Researcher: The target is a bacterial DUF1844 domain-containing protein: MSETRDEGKEPINERDLFLGLVQSFQAAAMQQMGKVMNPFTEKIERDMAQAKLSIEMLEMLKTRTSGNLTGQEARFLNHVLTELRLNYVAESERGEGEAAKESGTPEDRKNPAKPEGPA

The starting nanobody, numbered sequentially along its chain, is: QVQLQESGGGLVQAGGSLRLSCTTSGFRIIDTPNSWFRQAPGEEREFVGAIFPFGFGTKYADSVKGRFTISRDNAKNTFYLQMNSLKTEDTAVYYCAASKYRALLLGYETYWGQGTQVTVSS

Predicted starting complex, target first:
């Protein structure tokens, strides 16, 4: 995922599917914990139950793929799970009232569908 | 590097249909949310709709819900906007976008196409 190249025309292989799926759960869980703004609605809304489910699905993937991942795949999955579990604990400890109000501003509504001139 | 290219715009009568395509290169869309926005002259760019990868869902602006459908073809690295029952109010430049999650930024980085004109005549 960190490598840039013209991949638009190449066949999709299993490694790309796996890494992409893991990243999609990572992004979903972070949004559901209120750590990342939804890029389209411009809202940060927490749903900790859904975040927990996203993490549990990744745990299930780890169990079901045990012994069948490359070193890079295993390292990425483990890194993502560690990050998500730490954030989950931290967000769970903030309490509902506080978290709903605060966790929404990593940077000024930067997700801009908008202003013109990105290019 | 990353490029998005819209096609399929044009002139159509109210009540008609158009299908826009967005072909991407420089990354794969398989794990990126994809979206369409539009901008009419003198207006701010507005969200039209989005699709999340792996079946994680779709969202549409209320003004197009039920008339527009977003789809994607991972093998062609292309996503689409099917626009049905077009109204004169749908006249705008339509932009495609793809958003890459950036964990270190706690957010998404969005790449934009150049835009394609859609004109709906009555």
């Amino acid at each position: 995922m960190s490598e840039t190249r013209d991949e638009g025309k190449e066949p999709i292989n299993e490694r790309d599917l796996f890494l992409g799926l893991v990243q999609s759960f990572q992004a979903a869980a972070m949004q559901q914990m209120g750590k990342v703004m939804n890029p389209f609605t411009e809202k940060i809304e927490r749903d900790m139950a859904q975040a927990k489910l996203s993490i549990e699905m990744l745990e299930m993937l780890k169990t079901r793929t045990s012994g069948n991942l490359t070193g890079q795949e295993a390292r990425f999955l483990n890194h993502v799970l560690t990050e998500l579990r730490l954030n989950y604990v931290a967000e769970s400890e903030r309490g509902e009232g506080e978290a709903a109000k605060e966790s929404g501003t990593p940077e000024d509504r930067k997700n801009p569908a908008k202003p013109e001139g990105p290019a | 590097q990353v490029q998005l290219q819209e096609s399929g715009g044009g002139l159509v009568q109210a009540g008609g249909s158009l299908r826009l395509s967005c072909t991407t290169s420089g990354f794969r869309i398989i794990d990126t949310p994809n979206s369409w926005f539009r901008q009419a002259p003198g207006e701010e760019r507005e969200f039209v709709g989005a699709i999340f990868p792996f079946g994680f869902g779709t969202k549409y602006a209320d003004s197009v819900k039920g008339r527009f459908t977003i789809s994607r073809d991972n093998a062609k690295n292309t996503f689409y906007l099917q626009m049905n029952s077009l109204k004169t109010e749908d006249t705008a430049v339509y932009y495609c976008a793809a958003s890459k999650y950036r964990a270190l930024l706690l957010g998404y980085e969005t790449y934009w196409g150049q835009g394609t004109q859609v004109t709906v005549s009555s």

Modeller: All structures and effects on binding here are computed rather than measured.

Researcher: Is binding to the target worse or better with T110H in the binder's CDR3?

Modeller: Far worse, by the prediction. T110 has no steady contact with the target, yet with histidine there the binder cannot be placed reliably. The contacts don't explain the loss. The starting design remains the baseline.

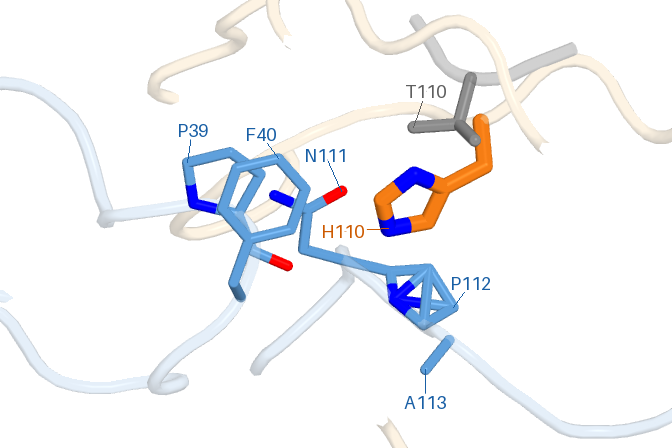
T110H is laid onto the earlier design's pose near target P39, F40 and P112, with the old side chain gray, the new one orange and target residues blue. Throughout, dashed lines are the polar contacts of just the one model drawn; a bond that most other predictions lack is treated as absent in the text.

Researcher: Suppose K59Y were introduced into CDR2. What would happen to binding?

Modeller: It would probably weaken. K59 only brushes target N38 and T41, and the tyrosine variant has no dependable pose. A rigid ring may fit beside that loop less easily than a flexible lysine. K59 stays.

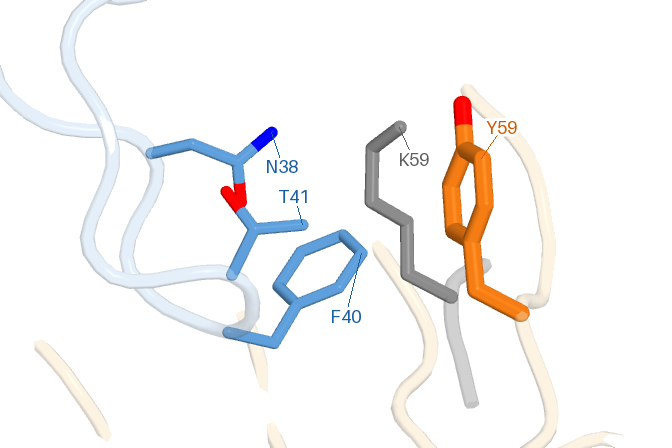
K59Y is shown with target N38, F40 and T41.

Researcher: Is the variant with D31H in CDR1 and F52E in CDR2 worse at binding than the baseline?

Modeller: No, it's predicted to be better, and both mutations carry forward. D31 rests against target G20, while H31 also reaches L17 on that helix. F52 lies against target F40, whereas E52 has no lasting contact. The binder shifts, bringing its P53 against target S24, while its R28 loses a hydrogen bond to the target's P11 backbone and its I30 leaves target I12. Histidine may suit the nonpolar patch better than aspartate, but neither mutation can be credited alone.

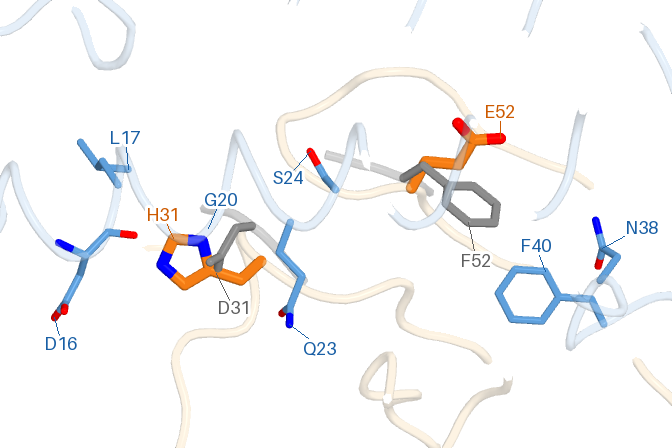
D31H and F52E are shown with target L17, G20, S24 and F40.

Researcher: Is binding worse or better with G107K in CDR3?

Modeller: Better in the model, so K107 joins the baseline. Glycine and lysine alike only graze target V36, so the local contacts offer no explanation. Elsewhere, binder R28 regains its hydrogen bond to the target's P11 backbone, and the benefit may be indirect.

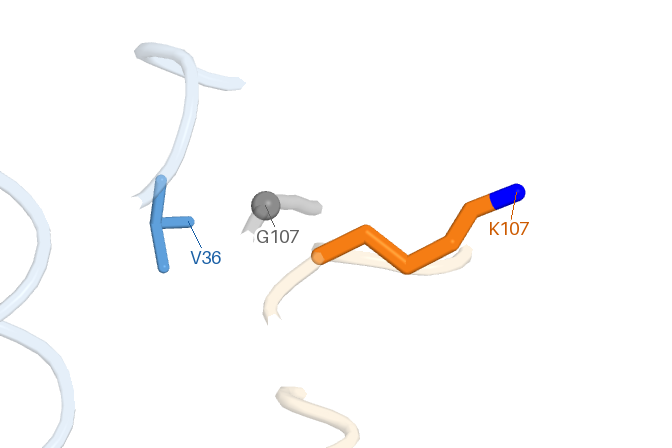
G107K is shown with target V36.

Researcher: Suppose CDR2 carried F54I. What would happen?

Modeller: Probably little change at all, and F54 stays. Its ring covers target G20, L21 and S24, while isoleucine only skims L21. Binder F56 trades target L21 for A28, and binder E52 comes against target F40, which may offset the loss.

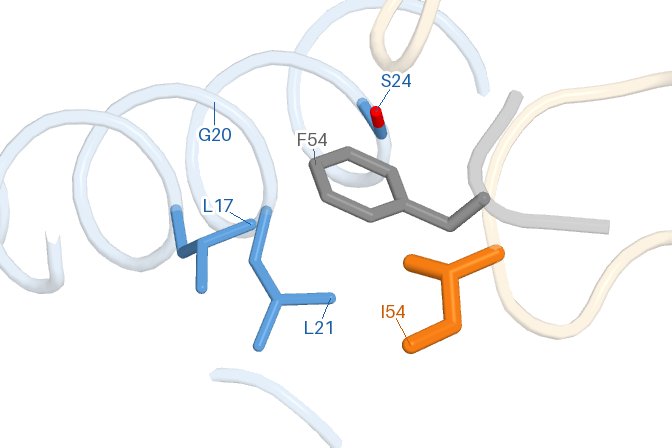
F54I is shown with target G20, L21 and S24.

Researcher: Is the S99V variant, in CDR3, worse than the baseline?

Modeller: Yes, it's predicted to be worse, so serine stays. S99 sits against target P39, and valine reaches F40 as well, but the added contact brings no gain. Valine's branching close to the backbone may suit this site poorly.

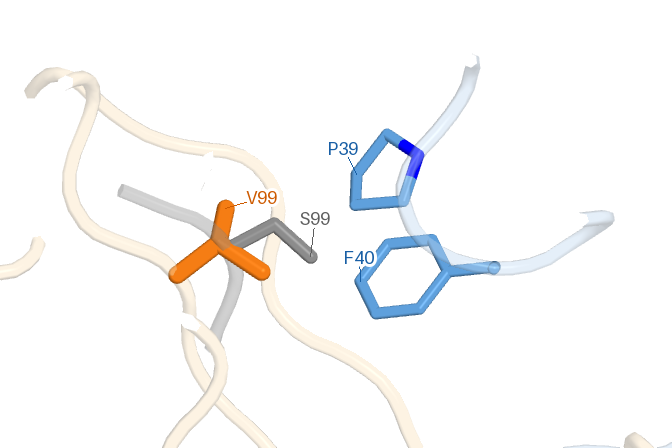
S99V is shown with target P39 and F40.

Researcher: Is binding worse or better with I30H in CDR1 together with F54R?

Modeller: Much worse, as computed, and neither is kept. I30 brushes target L17, and H30 brushes I12 too. R54 retains only a faint touch on target L21, where F54 covers G20, L21 and S24. The pose moves, and binder R28, F56 and Y101 lose their contacts with target P11, L21 and Q23, respectively. A charge on that largely nonpolar helix face could be costly, though this trial doesn't separate the mutations.

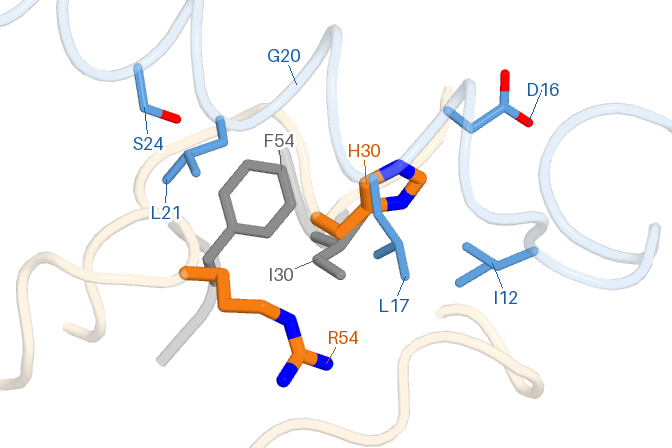
F54R and I30H are shown with target I12, L17, G20, L21 and S24.

Researcher: Suppose H31W were introduced along with A50V in CDR2. What would happen?

Modeller: Binding would probably weaken, so the baseline stands. W31 keeps histidine's contacts with target L17 and G20, adds I12 and D16, and makes a backbone hydrogen bond to target S24. Binder position 50 meets target F40 either way. However, binder P53 leaves target S24 and binder F56 leaves target L21. Extra bulk at either site may disturb the neighboring fit.

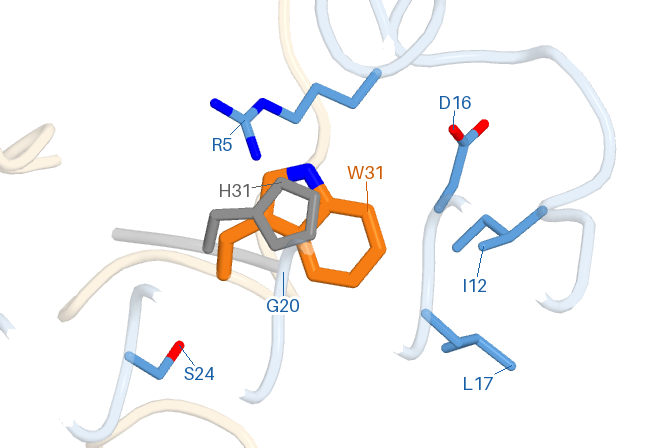
H31W is shown with target I12, D16, L17, G20 and S24.

Researcher: Is the Y101T variant, in CDR3, worse than the baseline?

Modeller: Yes, far worse in the prediction. Y101 spans target Q23, Q26 and A27 on the helix and V36 in the loop. With threonine, no reliable bound arrangement emerges. A short side chain presumably cannot bridge those surfaces, and Y101 stays.

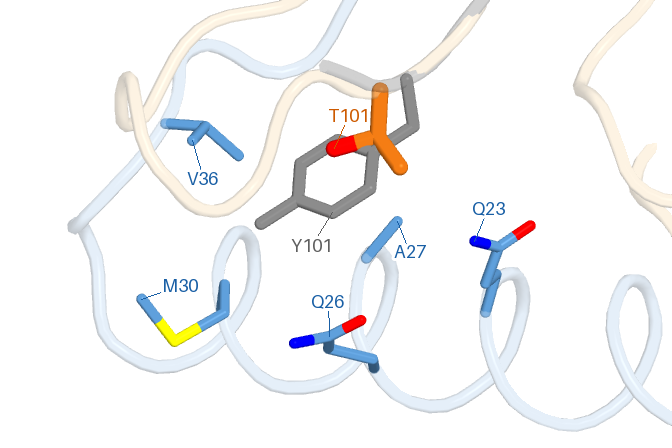
Y101T is shown with target Q23, Q26, A27 and V36.

Researcher: Is binding worse or better with F54W?

Modeller: Neither; it's predicted to be about unchanged, and F54 stays. In place of phenylalanine's packing against target G20, L21 and S24, tryptophan lies on L17 and L21 and hydrogen-bonds to S24. As the binder resettles, its P53 loses target S24 and its F56 loses target L21. The gains and losses may cancel.

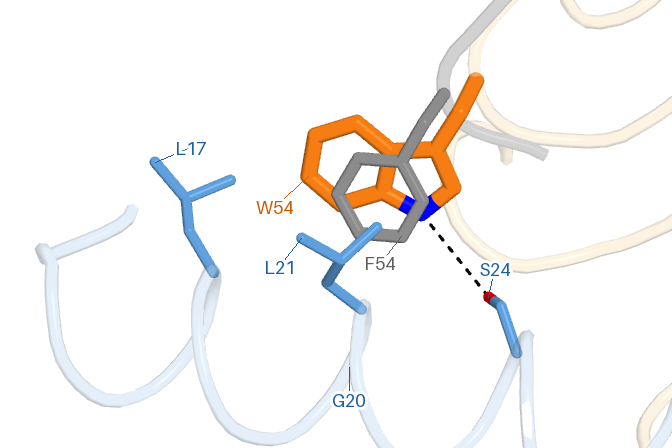
F54W is shown with target L17, G20, L21 and S24.

Researcher: Suppose S99H were introduced. What would happen to binding?

Modeller: It would likely improve, and H99 enters the baseline. Histidine keeps serine's contact with target P39 and adds F40. Binder R45, in the framework, gains a salt bridge to target E42, and binder K59 settles against target F40, although binder R28 loses its bond to the target's P11 backbone. Valine reaches the same target residues and fares worse, so the advantage may lie in histidine's flat, polar ring or in the contacts gained elsewhere.

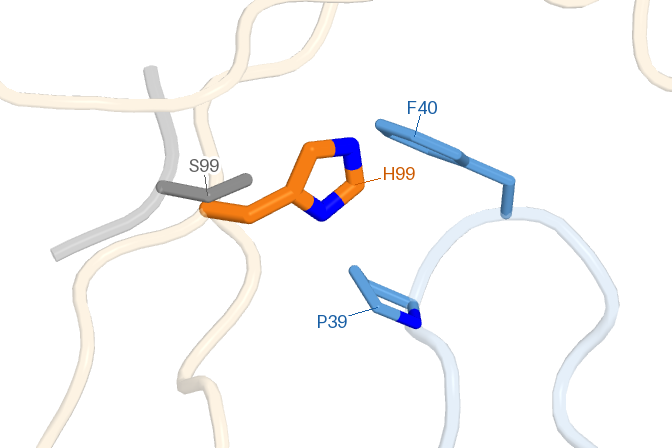
S99H is shown with target P39 and F40.

Researcher: Is the P33W variant, in CDR1, worse than this baseline?

Modeller: Yes, it's modelled as worse, and P33 stays. Both residues press against target F40, but the variant loses the contact between binder F56 and target F25. Tryptophan may crowd the site, or proline may help shape the binder's loop.

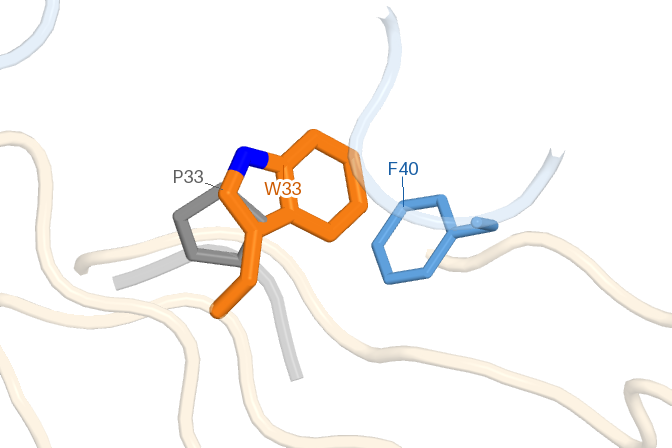
P33W is shown with target F40.

Researcher: Is binding worse or better with R28N in CDR1 plus Y101N?

Modeller: It's predicted to be far worse, and both are dropped. In the baseline, R28 hydrogen-bonds to the backbone of target E7 and E10 and lies along E10 and I12, while Y101 covers target Q23, Q26, A27 and V36. The variant's placement is too uncertain to assign contacts. Given Y101T, losing the tyrosine could be enough, so the share due to R28N is unknown.

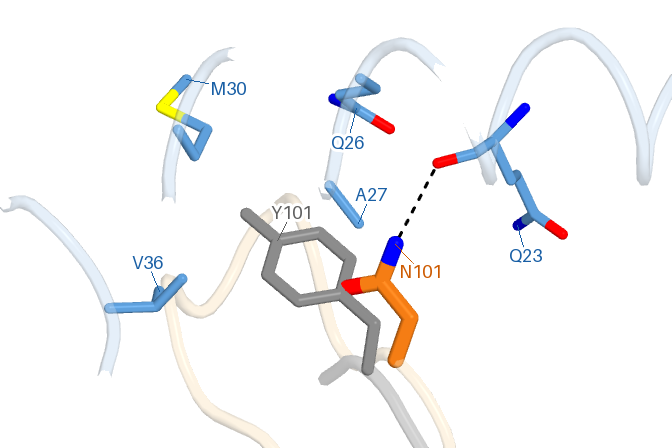
Y101N is shown with target Q23, Q26, A27 and V36.

Researcher: Suppose H31L came with L105R in CDR3. What would happen?

Modeller: Probably very little, and the baseline holds. H31 now rests on target G20, whereas L31 meets target I12. Binder position 105 makes no consistent contact as leucine or arginine. The pose shifts and binder R28 stops packing against target E10. The pair appears tolerated, though opposing effects could be hidden.

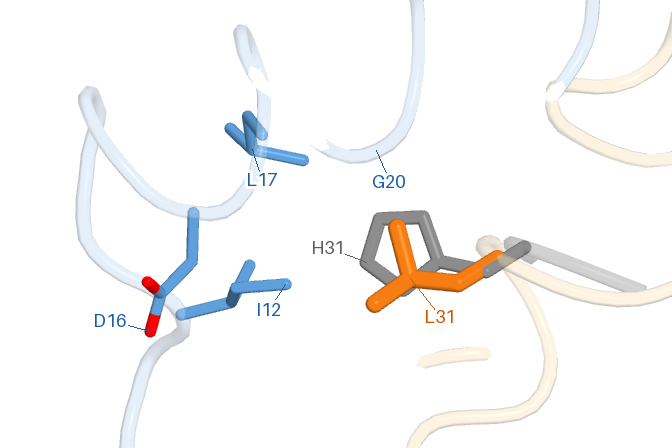
H31L is shown with target I12, D16, L17 and G20.

Researcher: Is the Y108F variant, in CDR3, worse than the baseline?

Modeller: No, they're comparable in the prediction, and Y108 stays. Despite a shift in pose, either ring lies against target A27, V36 and P39, suggesting that the hydroxyl adds little.

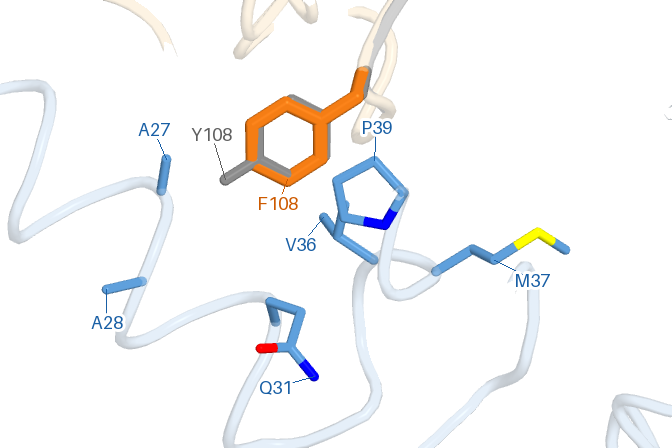
Y108F is shown with target A27, V36 and P39.

Researcher: Which design ranks best overall?

Modeller: The one carrying D31H, F52E, S99H and G107K. It is predicted to bind far better than the start, with a confidently modelled interface.

Its sequence is: QVQLQESGGGLVQAGGSLRLSCTTSGFRIIHTPNSWFRQAPGEEREFVGAIEPFGFGTKYADSVKGRFTISRDNAKNTFYLQMNSLKTEDTAVYYCAAHKYRALLLKYETYWGQGTQVTVSS

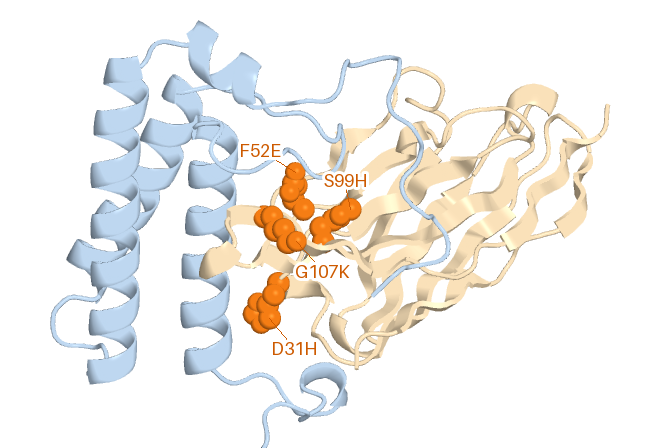
The whole final complex is shown with the target pale blue, the binder pale orange and side chains that differ from the start as orange spheres.

Researcher: What does this target want from a binder?

Modeller: The predictions favor a close fit around F40 in the target's loop, supplied by binder P33, S35, F37, F47, A50, K59 and H99, with binder R45 pairing with target E42. Histidine is preferred to serine or valine at binder position 99, proline to tryptophan at 33, and lysine to tyrosine at 59.

They also favor aromatic rings bridging the target's helix and loop. Binder Y101 has the strongest support, while position 108 accepts tyrosine or phenylalanine. Along the helix, binder H31, P53, F54 and F56 cover target G20, L21, S24 and F25, and binder position 54 tolerates hydrophobic side chains of different sizes. Binder R28 reaches the backbone near the target's N-terminus, though its contribution is not isolated. Lysine over glycine at binder 107 and threonine over histidine at 110 are favored despite little direct contact.

The predictions argue against short polar residues at binder 101 and, less certainly because the mutations come in pairs, against arginine at 54 or histidine at 30, and added bulk at 31 or 50. A side chain that touches more of the target does not necessarily improve predicted binding, so each is best judged together with what happens across the rest of the interface.